Sequence changes in a minibinder against a predicted thioesterase

The target was a predicted thioesterase from Pseudonocardiaceae.

Target sequence: MTVVETIEGSGSKLVEDDDCATRWGNEGLHVLSTPSILGSMEKVCVDLMAPKLEPGEMTVGVDVQLAHLAPTPKGDTVTFEVVMRRDGRTIDVEFVATDSRGTVVSKGTHKRAIINKDRFLAKLAAMA

Starting binder sequence: SNPVEDSMTAAELELMIQIAVMRKNEALAKRLLKVLKRKGYPVGSYAAQYLRDAEKDLGWKLDF

Predicted starting complex, target first:
Amino acid sequence: MTVVETIEGSGSKLVEDDDCATRWGNEGLHVLSTPSILGSMEKVCVDLMAPKLEPGEMTVGVDVQLAHLAPTPKGDTVTFEVVMRRDGRTIDVEFVATDSRGTVVSKGTHKRAIINKDRFLAKLAAMA
Amino acid sequence: SNPVEDSMTAAELELMIQIAVMRKNEALAKRLLKVLKRKGYPVGSYAAQYLRDAEKDLGWKLDF
Repeated sequence: MTVVETIEGSGSKLVEDDDCATRWGNEGLHVLSTPSILGSMEKVCVDLMAPKLEPGEMTVGVDVQLAHLAPTPKGDTVTFEVVMRRDGRTIDVEFVATDSRGTVVSKGTHKRAIINKDRFLAKLAAMA
Repeated sequence: SNPVEDSMTAAELELMIQIAVMRKNEALAKRLLKVLKRKGYPVGSYAAQYLRDAEKDLGWKLDF
């Protein structure tokens, strides 16, 4: 049995062309896409968890509830703040993303799990 | 029952469903969905999105 651990941190992302809605078929719409928000938030979680994992472990996302509340134009910076609560191999995340003006761009909840990479790959190979 | 299937955690099943979709392997995706249901696990939102995309983009007929 593991004790619930709280891990907090943040990370920032400059909105670039590849982060924009144009990548998802919305031509001319140079604003931060919803998928890019998710990916950037996950990267913050991955980076914060990395030093706390055993060799061969990784975290994977399994669930998300995300509200995209305001557009963010290319060239602006979004800061992602996360609070992660680890209970054994399960991690529950709350996140808020804000732009350079303090506007809440996105917020929500997210669930991650710790897996062993080699054990998972062996199972994948056996299922092929 | 399959020993490998029996040993899978919910997170491992979720990730393997995503891989099955990325590989366009409909048979594996359906097999994994049956395992998920047999174990009583809900389909997480990440796997669900991959499966919906497969229904839309690849014409798969799924039950999740």

All structures and outcomes described here were predicted computationally, and none was tested by experiment.

(1) The first mutant had aspartate in place of both Val4 and Thr9, and lysine in place of Arg23. It ranked far worse than the starting design, which remained the parent sequence. Val4, in the binder's first helix, had packed against the target's Lys123, Ala126 and Met127. Thr9, in a loop, had no lasting contact, and Arg23, in the second helix, only grazed target Leu124. The mutant could not be placed reliably. A charge at position 4 may have suited that largely nonpolar patch poorly, although this change was not isolated.

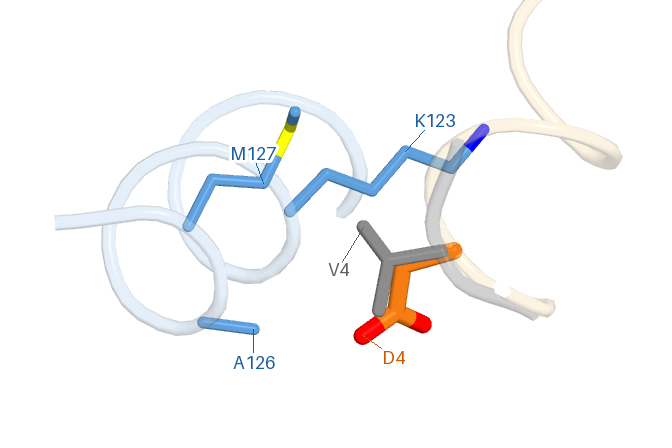
Aspartate in place of Val4 beside target Lys123, Ala126 and Met127, with the old side chain gray, the new one orange and target residues blue. Throughout, dashed lines are the polar contacts of just the one model drawn; the discussion ignores those that don't recur across predictions.

(2) Serine in place of Gly44 was predicted to destabilize the complex severely and was discarded. This loop glycine had lain at the edge of the target's Val62 and Asp63, just before the binder's Ser45, which hydrogen-bonded to that strand. With serine, no dependable binding mode emerged. The loop may have needed glycine's small size or its unusual backbone freedom.

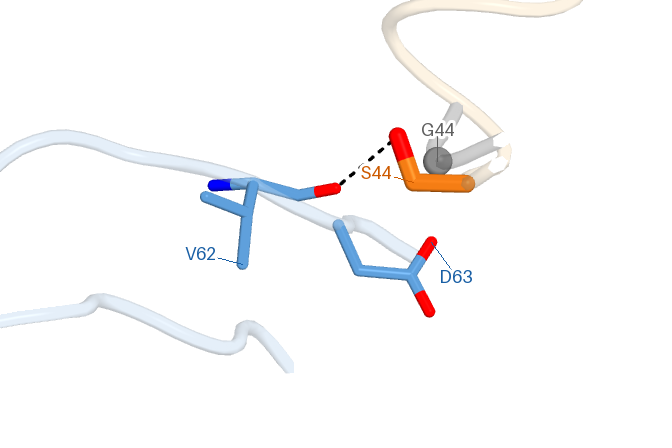
Serine in place of Gly44, with target Val62 and Asp63.

(3) With valine in place of Leu32, the binder ranked better and became the parent sequence. Either residue at this third-helix position only brushed the target's Met127. The gains lay elsewhere, as binder Leu15 now packed against target Val60, and binder Leu28 against target Ala128. The shorter side chain perhaps allowed the helices to settle more closely on the target.

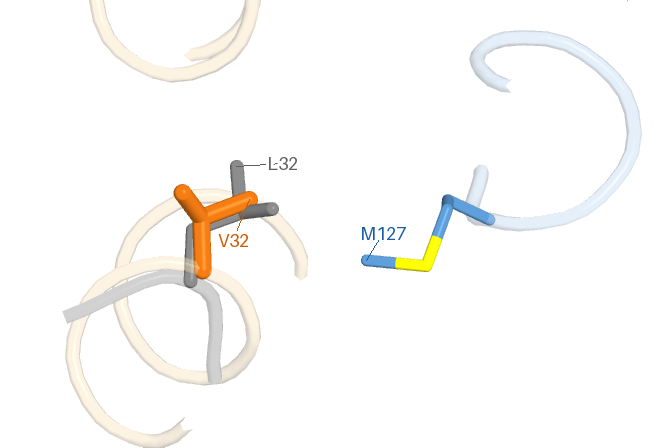
Valine in place of Leu32, with target Met127.

(4) Serine in place of Val4, asparagine in place of Glu12 and histidine in place of Arg31 gave a mutant expected to be a much weaker binder, and it was dropped. Besides Val4 and its nonpolar contacts, the changes removed Glu12 of the second helix, which had packed on the target's Phe120 and formed a salt bridge with its Lys123. Arg31, in the third helix, had lain against target Met127 and hydrogen-bonded to its backbone. The mutant's position was uncertain. Lost packing, lost charge or the shorter reach of histidine could each have contributed.

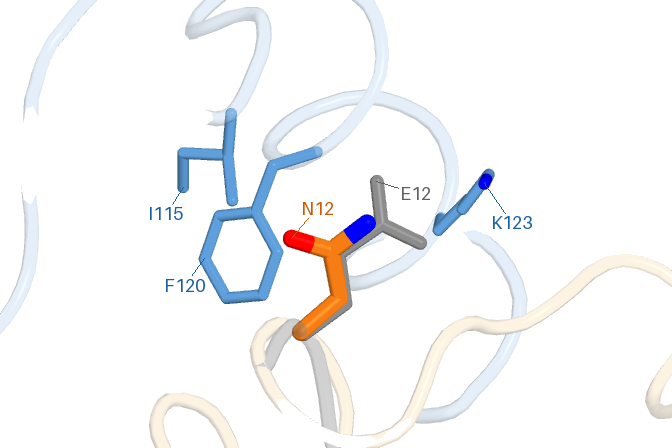
Asparagine in place of Glu12, laid onto the parent's pose, with target Ile115, Phe120 and Lys123.

(5) Proline in place of Leu15 was predicted to be very harmful, so leucine was retained. In the model, proline still packed against the target's Val60 and Phe120, as leucine had, and the contacts therefore did not explain the result. Proline cannot donate a backbone hydrogen bond, and in the middle of the second helix it probably strained the structure.

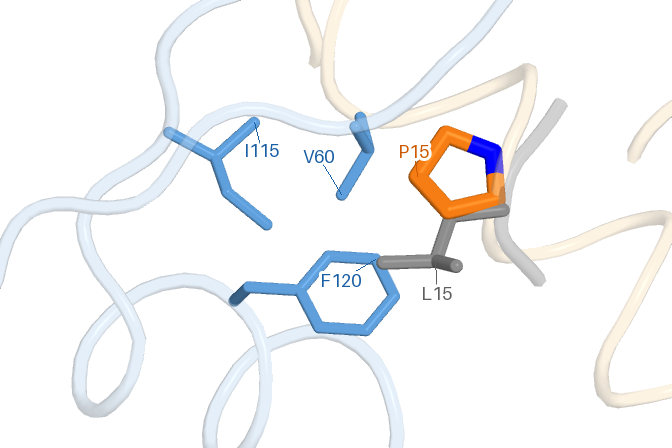
Proline in place of Leu15, with target Val60, Ile115 and Phe120.

(6) The mutant with glutamate in place of Leu28 ranked far below the parent sequence and was set aside. From the third helix, leucine had covered the target's Met127 and Ala128, whereas the mutant found no reliable position. These nonpolar side chains offer a carboxylate nothing to compensate for lost water, which suggested a need for a hydrophobic residue here.

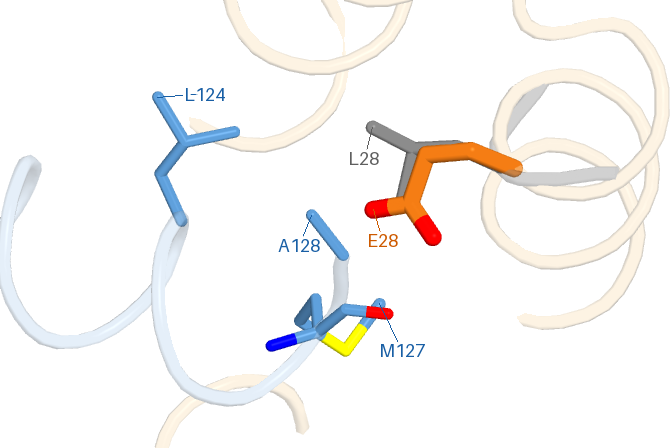
Glutamate in place of Leu28, laid onto the parent's pose, with target Leu124, Met127 and Ala128.

(7) Serine in place of Glu14, with valine in place of both Ile19 and Ala29, was predicted to stabilize the complex, and all three changes entered the parent sequence. In the second helix, Ser14 only skimmed the target's Val62, where glutamate had packed, while Val19 kept isoleucine's contacts with target Phe120 and Leu124. Position 29, in the third helix, stayed clear of the target. Binder Tyr46 gained a backbone-to-backbone hydrogen bond with target Val62. Withdrawing a charged group from beside that valine may have helped, but no single change could be credited.

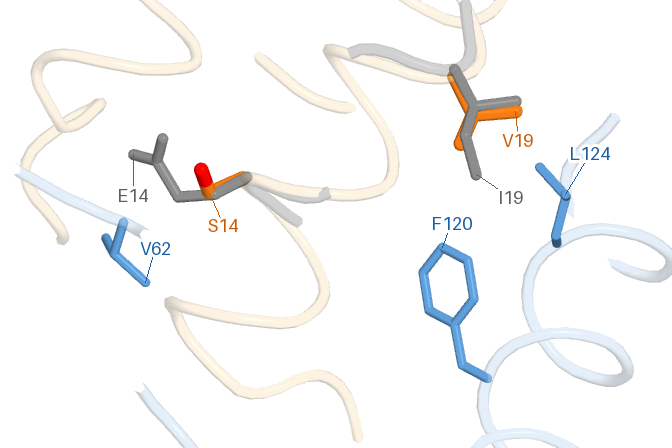
Valine in place of Ile19 and serine in place of Glu14, with target Val62, Phe120 and Leu124.

(8) Arginine in place of Lys34 was predicted to be harmless but brought no clear gain, and lysine stayed. Neither residue at this third-helix position made a persistent contact with the target. Exchanging one positive side chain for another away from the interface presumably altered little.

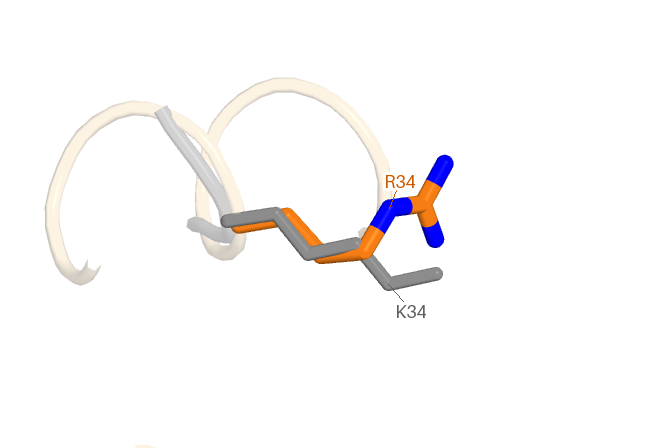
Arginine in place of Lys34, with no target residue near enough to be drawn.

(9) A much weaker binder was expected with methionine in place of Glu5, and the change was rejected. Both residues packed against the target's Met127 from the first helix, but the surrounding contacts shifted. Binder Met8 gained target Phe120 and Lys123, and binder Arg23 gained target Leu124. Meanwhile, the binder's Glu12 and Met16 lost their packing on Lys123, and its Leu28 lost Ala128. The added hydrophobic group seemed to have drawn the binder into a less favorable arrangement.

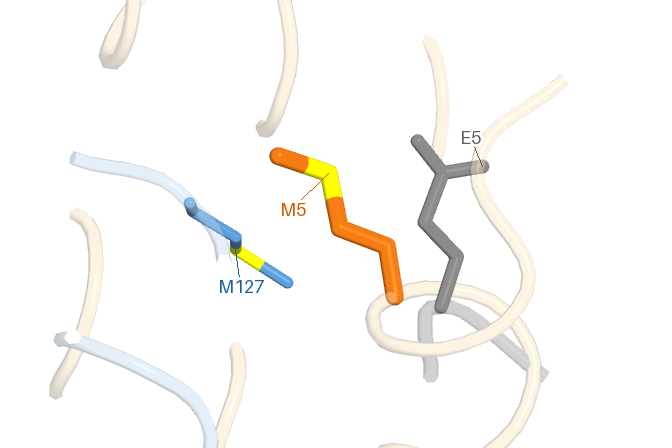
Methionine in place of Glu5, with target Met127.

(10) The next mutant carried methionine in place of Ser14, isoleucine in place of Arg23 and glutamine in place of Gly44. It ranked far worse and was not kept. In the second helix, Met14 touched the target's Val62 as lightly as serine had, and Ile23 lost arginine's marginal contact with target Leu124. In the loop, Gln44 packed on Val62, while elsewhere binder Met16 parted from target Met127. Since serine at position 44 had been damaging alone, the loss of glycine was a plausible cause, despite the new contact.

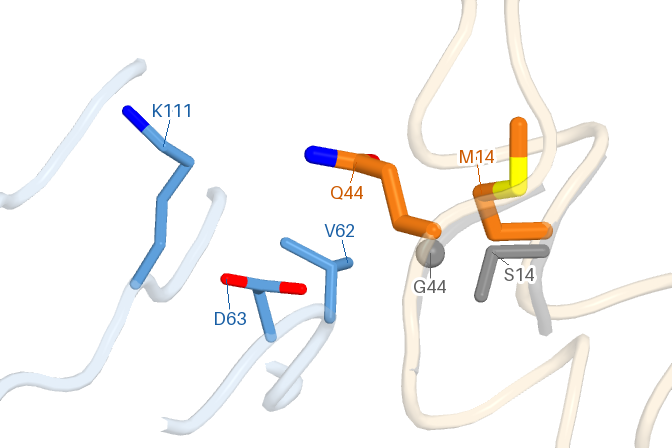
Glutamine in place of Gly44 and methionine in place of Ser14, with target Val62, Asp63 and Lys111.

(11) Leucine in place of Ala11, aspartate in place of Glu12 and alanine in place of Tyr46 were together predicted to destabilize the complex greatly, and none was adopted. Tyr46, in the fourth helix, had packed along the target strand from Gly61 to Val64 and hydrogen-bonded to the target's Glu42 and His110. Alanine lacked both its ring and its hydroxyl. In the second helix, leucine may have crowded target Val60, Val62, Ala113 and Ile115, which Ala11 had just reached, and aspartate may have been too short for the Lys123 salt bridge. Without a trustworthy model of the complex, these possibilities remained open.

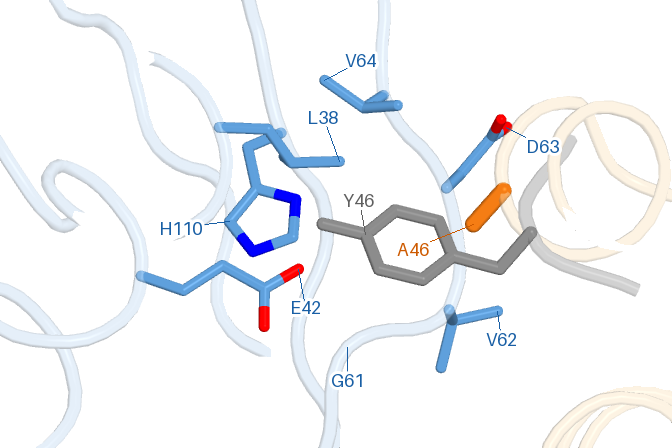
Alanine in place of Tyr46, with target Leu38, Glu42, Gly61 to Val64 and His110.

(12) Alanine in place of Ser14 left the ranking essentially unchanged, and the parent sequence kept serine. The faint contact between this second-helix position and the target's Val62 disappeared. Apparently neither that contact nor the serine hydroxyl mattered much.

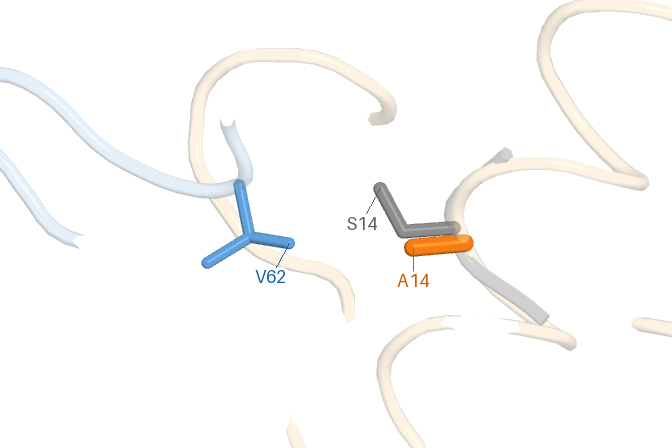
Alanine in place of Ser14, with target Val62.

(13) Combining aspartate in place of Val4, glutamate in place of Arg31 and phenylalanine in place of Tyr46 was predicted to be highly harmful, and the parent sequence stood. No convincing placement was found. Phenylalanine preserved the ring but not the hydroxyl needed to hydrogen-bond to the target's Glu42 and His110. Glutamate could not replace arginine as a donor to the backbone of target Met127, and aspartate again removed valine's nonpolar surface. The cost of losing the hydroxyl alone thus remained unknown.

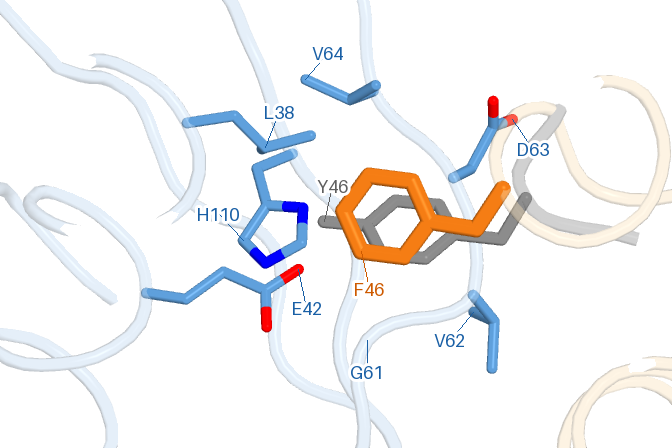
Phenylalanine in place of Tyr46, with target Leu38, Glu42, Gly61 to Val64 and His110.

(14) With tryptophan in place of Met16, tyrosine in place of Ser45 and leucine in place of Tyr46, the mutant was expected to be a far weaker binder and was abandoned. Met16, in the second helix, had fitted against the target's Phe120, Lys123, Leu124 and Met127. Ser45, in the fourth, had hydrogen-bonded to target Asp63 and to the backbone of Val62 and Val64. The mutant's binding mode was unresolved. Large rings may not have fitted either site, and leucine could not reproduce the side-chain hydrogen bonds of Tyr46.

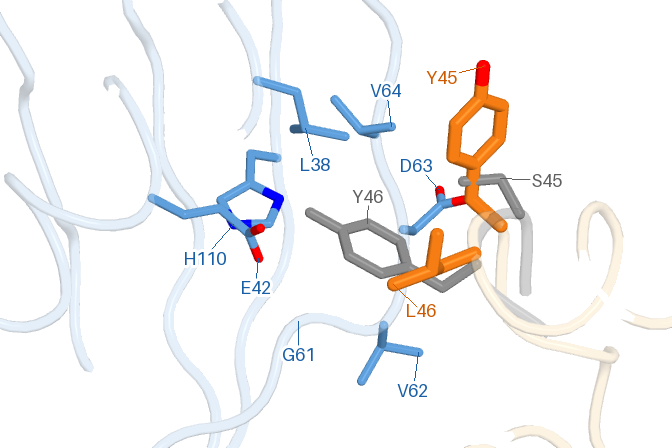
Leucine in place of Tyr46 and tyrosine in place of Ser45, laid onto the parent's pose, with target Leu38, Glu42, Gly61 to Val64 and His110.

(15) Tryptophan in place of both Ala11 and Leu15, with valine in place of Met16, ranked much worse and was discarded. All three positions lay in the second helix, where Ala11 had sat near the target's strands, and Leu15 and Met16 against its Phe120. The mutant could not be positioned with confidence. Although the face stayed hydrophobic, the tryptophans may have overfilled it, while valine lacked methionine's reach and flexibility.

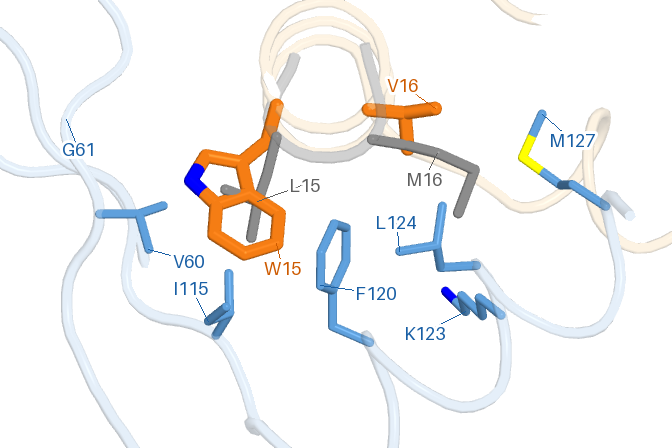
Valine in place of Met16 and tryptophan in place of Leu15, with target Val60, Gly61, Ile115, Phe120, Lys123, Leu124 and Met127.

(16) Glutamine in place of Glu5, serine in place of Glu12 and arginine in place of Gln18 were predicted to destabilize the complex strongly, leaving the parent sequence as it was. Glu5 had rested on the target's Met127, Glu12 had paired with its Lys123, and Gln18, in the second helix, had only grazed its Gly61. No reliable complex was obtained. Serine could not form the salt bridge, and the added net positive charge may have been unfavorable near Lys123, but the effects were not separated.

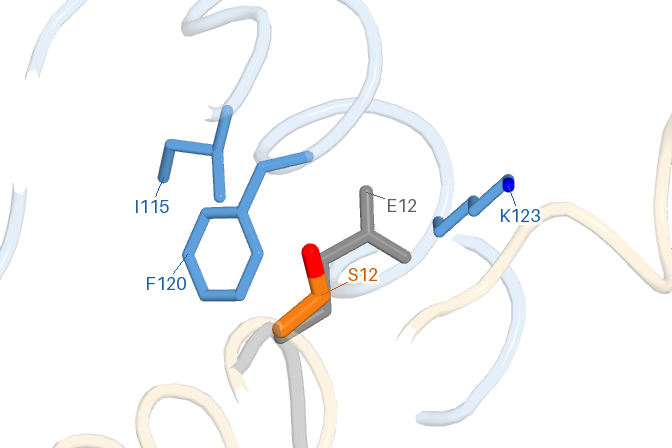
Serine in place of Glu12, with target Ile115, Phe120 and Lys123.

(17) Leucine in place of Ala10, glycine in place of Ala11 and methionine in place of Leu36 were jointly predicted to be helpful, and the mutant became the parent sequence. At the start of the second helix, Leu10 packed against the target's Val62, where alanine had made no stable contact. Gly11 kept light contact with target Val60, Val62, Ala113 and Ile115, and position 36, in the third helix, remained off the interface. The new hydrophobic contact was a reasonable explanation, though it was not tested alone.

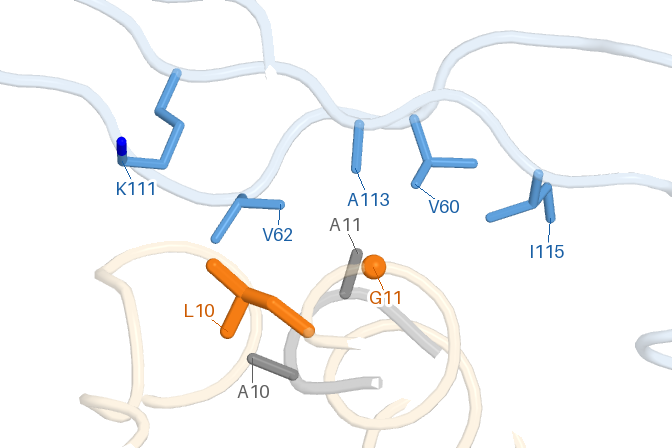
Glycine in place of Ala11 and leucine in place of Ala10, with target Val60, Val62, Lys111, Ala113 and Ile115.

Mutant 17 was the best design overall. It ranked far better than the start and had a confidently predicted interface, carrying forward Leu10, Gly11, Ser14, Val19, Val29, Val32 and Met36.

Final binder sequence: SNPVEDSMTLGELSLMIQVAVMRKNEALVKRVLKVMKRKGYPVGSYAAQYLRDAEKDLGWKLDF

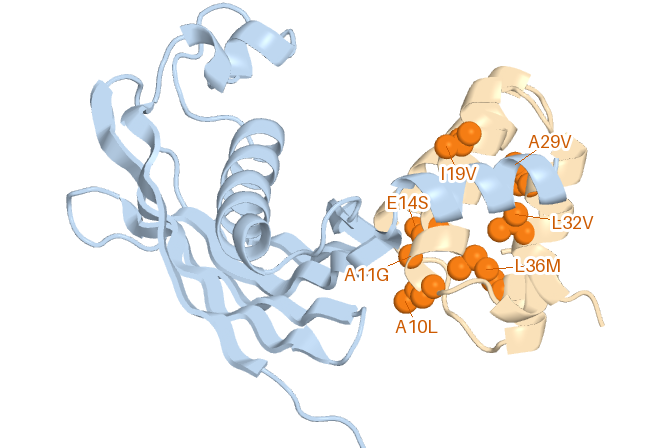
The whole final complex, with the target pale blue, the binder pale orange and side chains that differ from the start as orange spheres.

The predictions favored a binder that covered two regions of the target. Along the helix bearing Phe120, Lys123, Leu124 and Met127, they favored medium-sized nonpolar side chains at binder positions 4, 15, 16, 19 and 28, together with Met8. Polar support came from Glu12 and Ser7 at target Lys123, and from Glu5 and Arg31 at target Met127. Along the strand from Val60 to Val64, they favored Gly44, a small hydrogen-bonding Ser45, and Tyr46 reaching to target Glu42. The best design also had leucine at position 10 against target Val62, small residues at 11 and 14, and valine at 32.

The clearest things to avoid, each predicted to be harmful alone, were serine at position 44, proline at 15, glutamate at 28 and methionine at 5. Bulky residues at 11, 15, 16 or 45, and replacements of Val4, Glu12, Arg31 or Tyr46, were disfavored only in combinations, so their individual importance was less certain.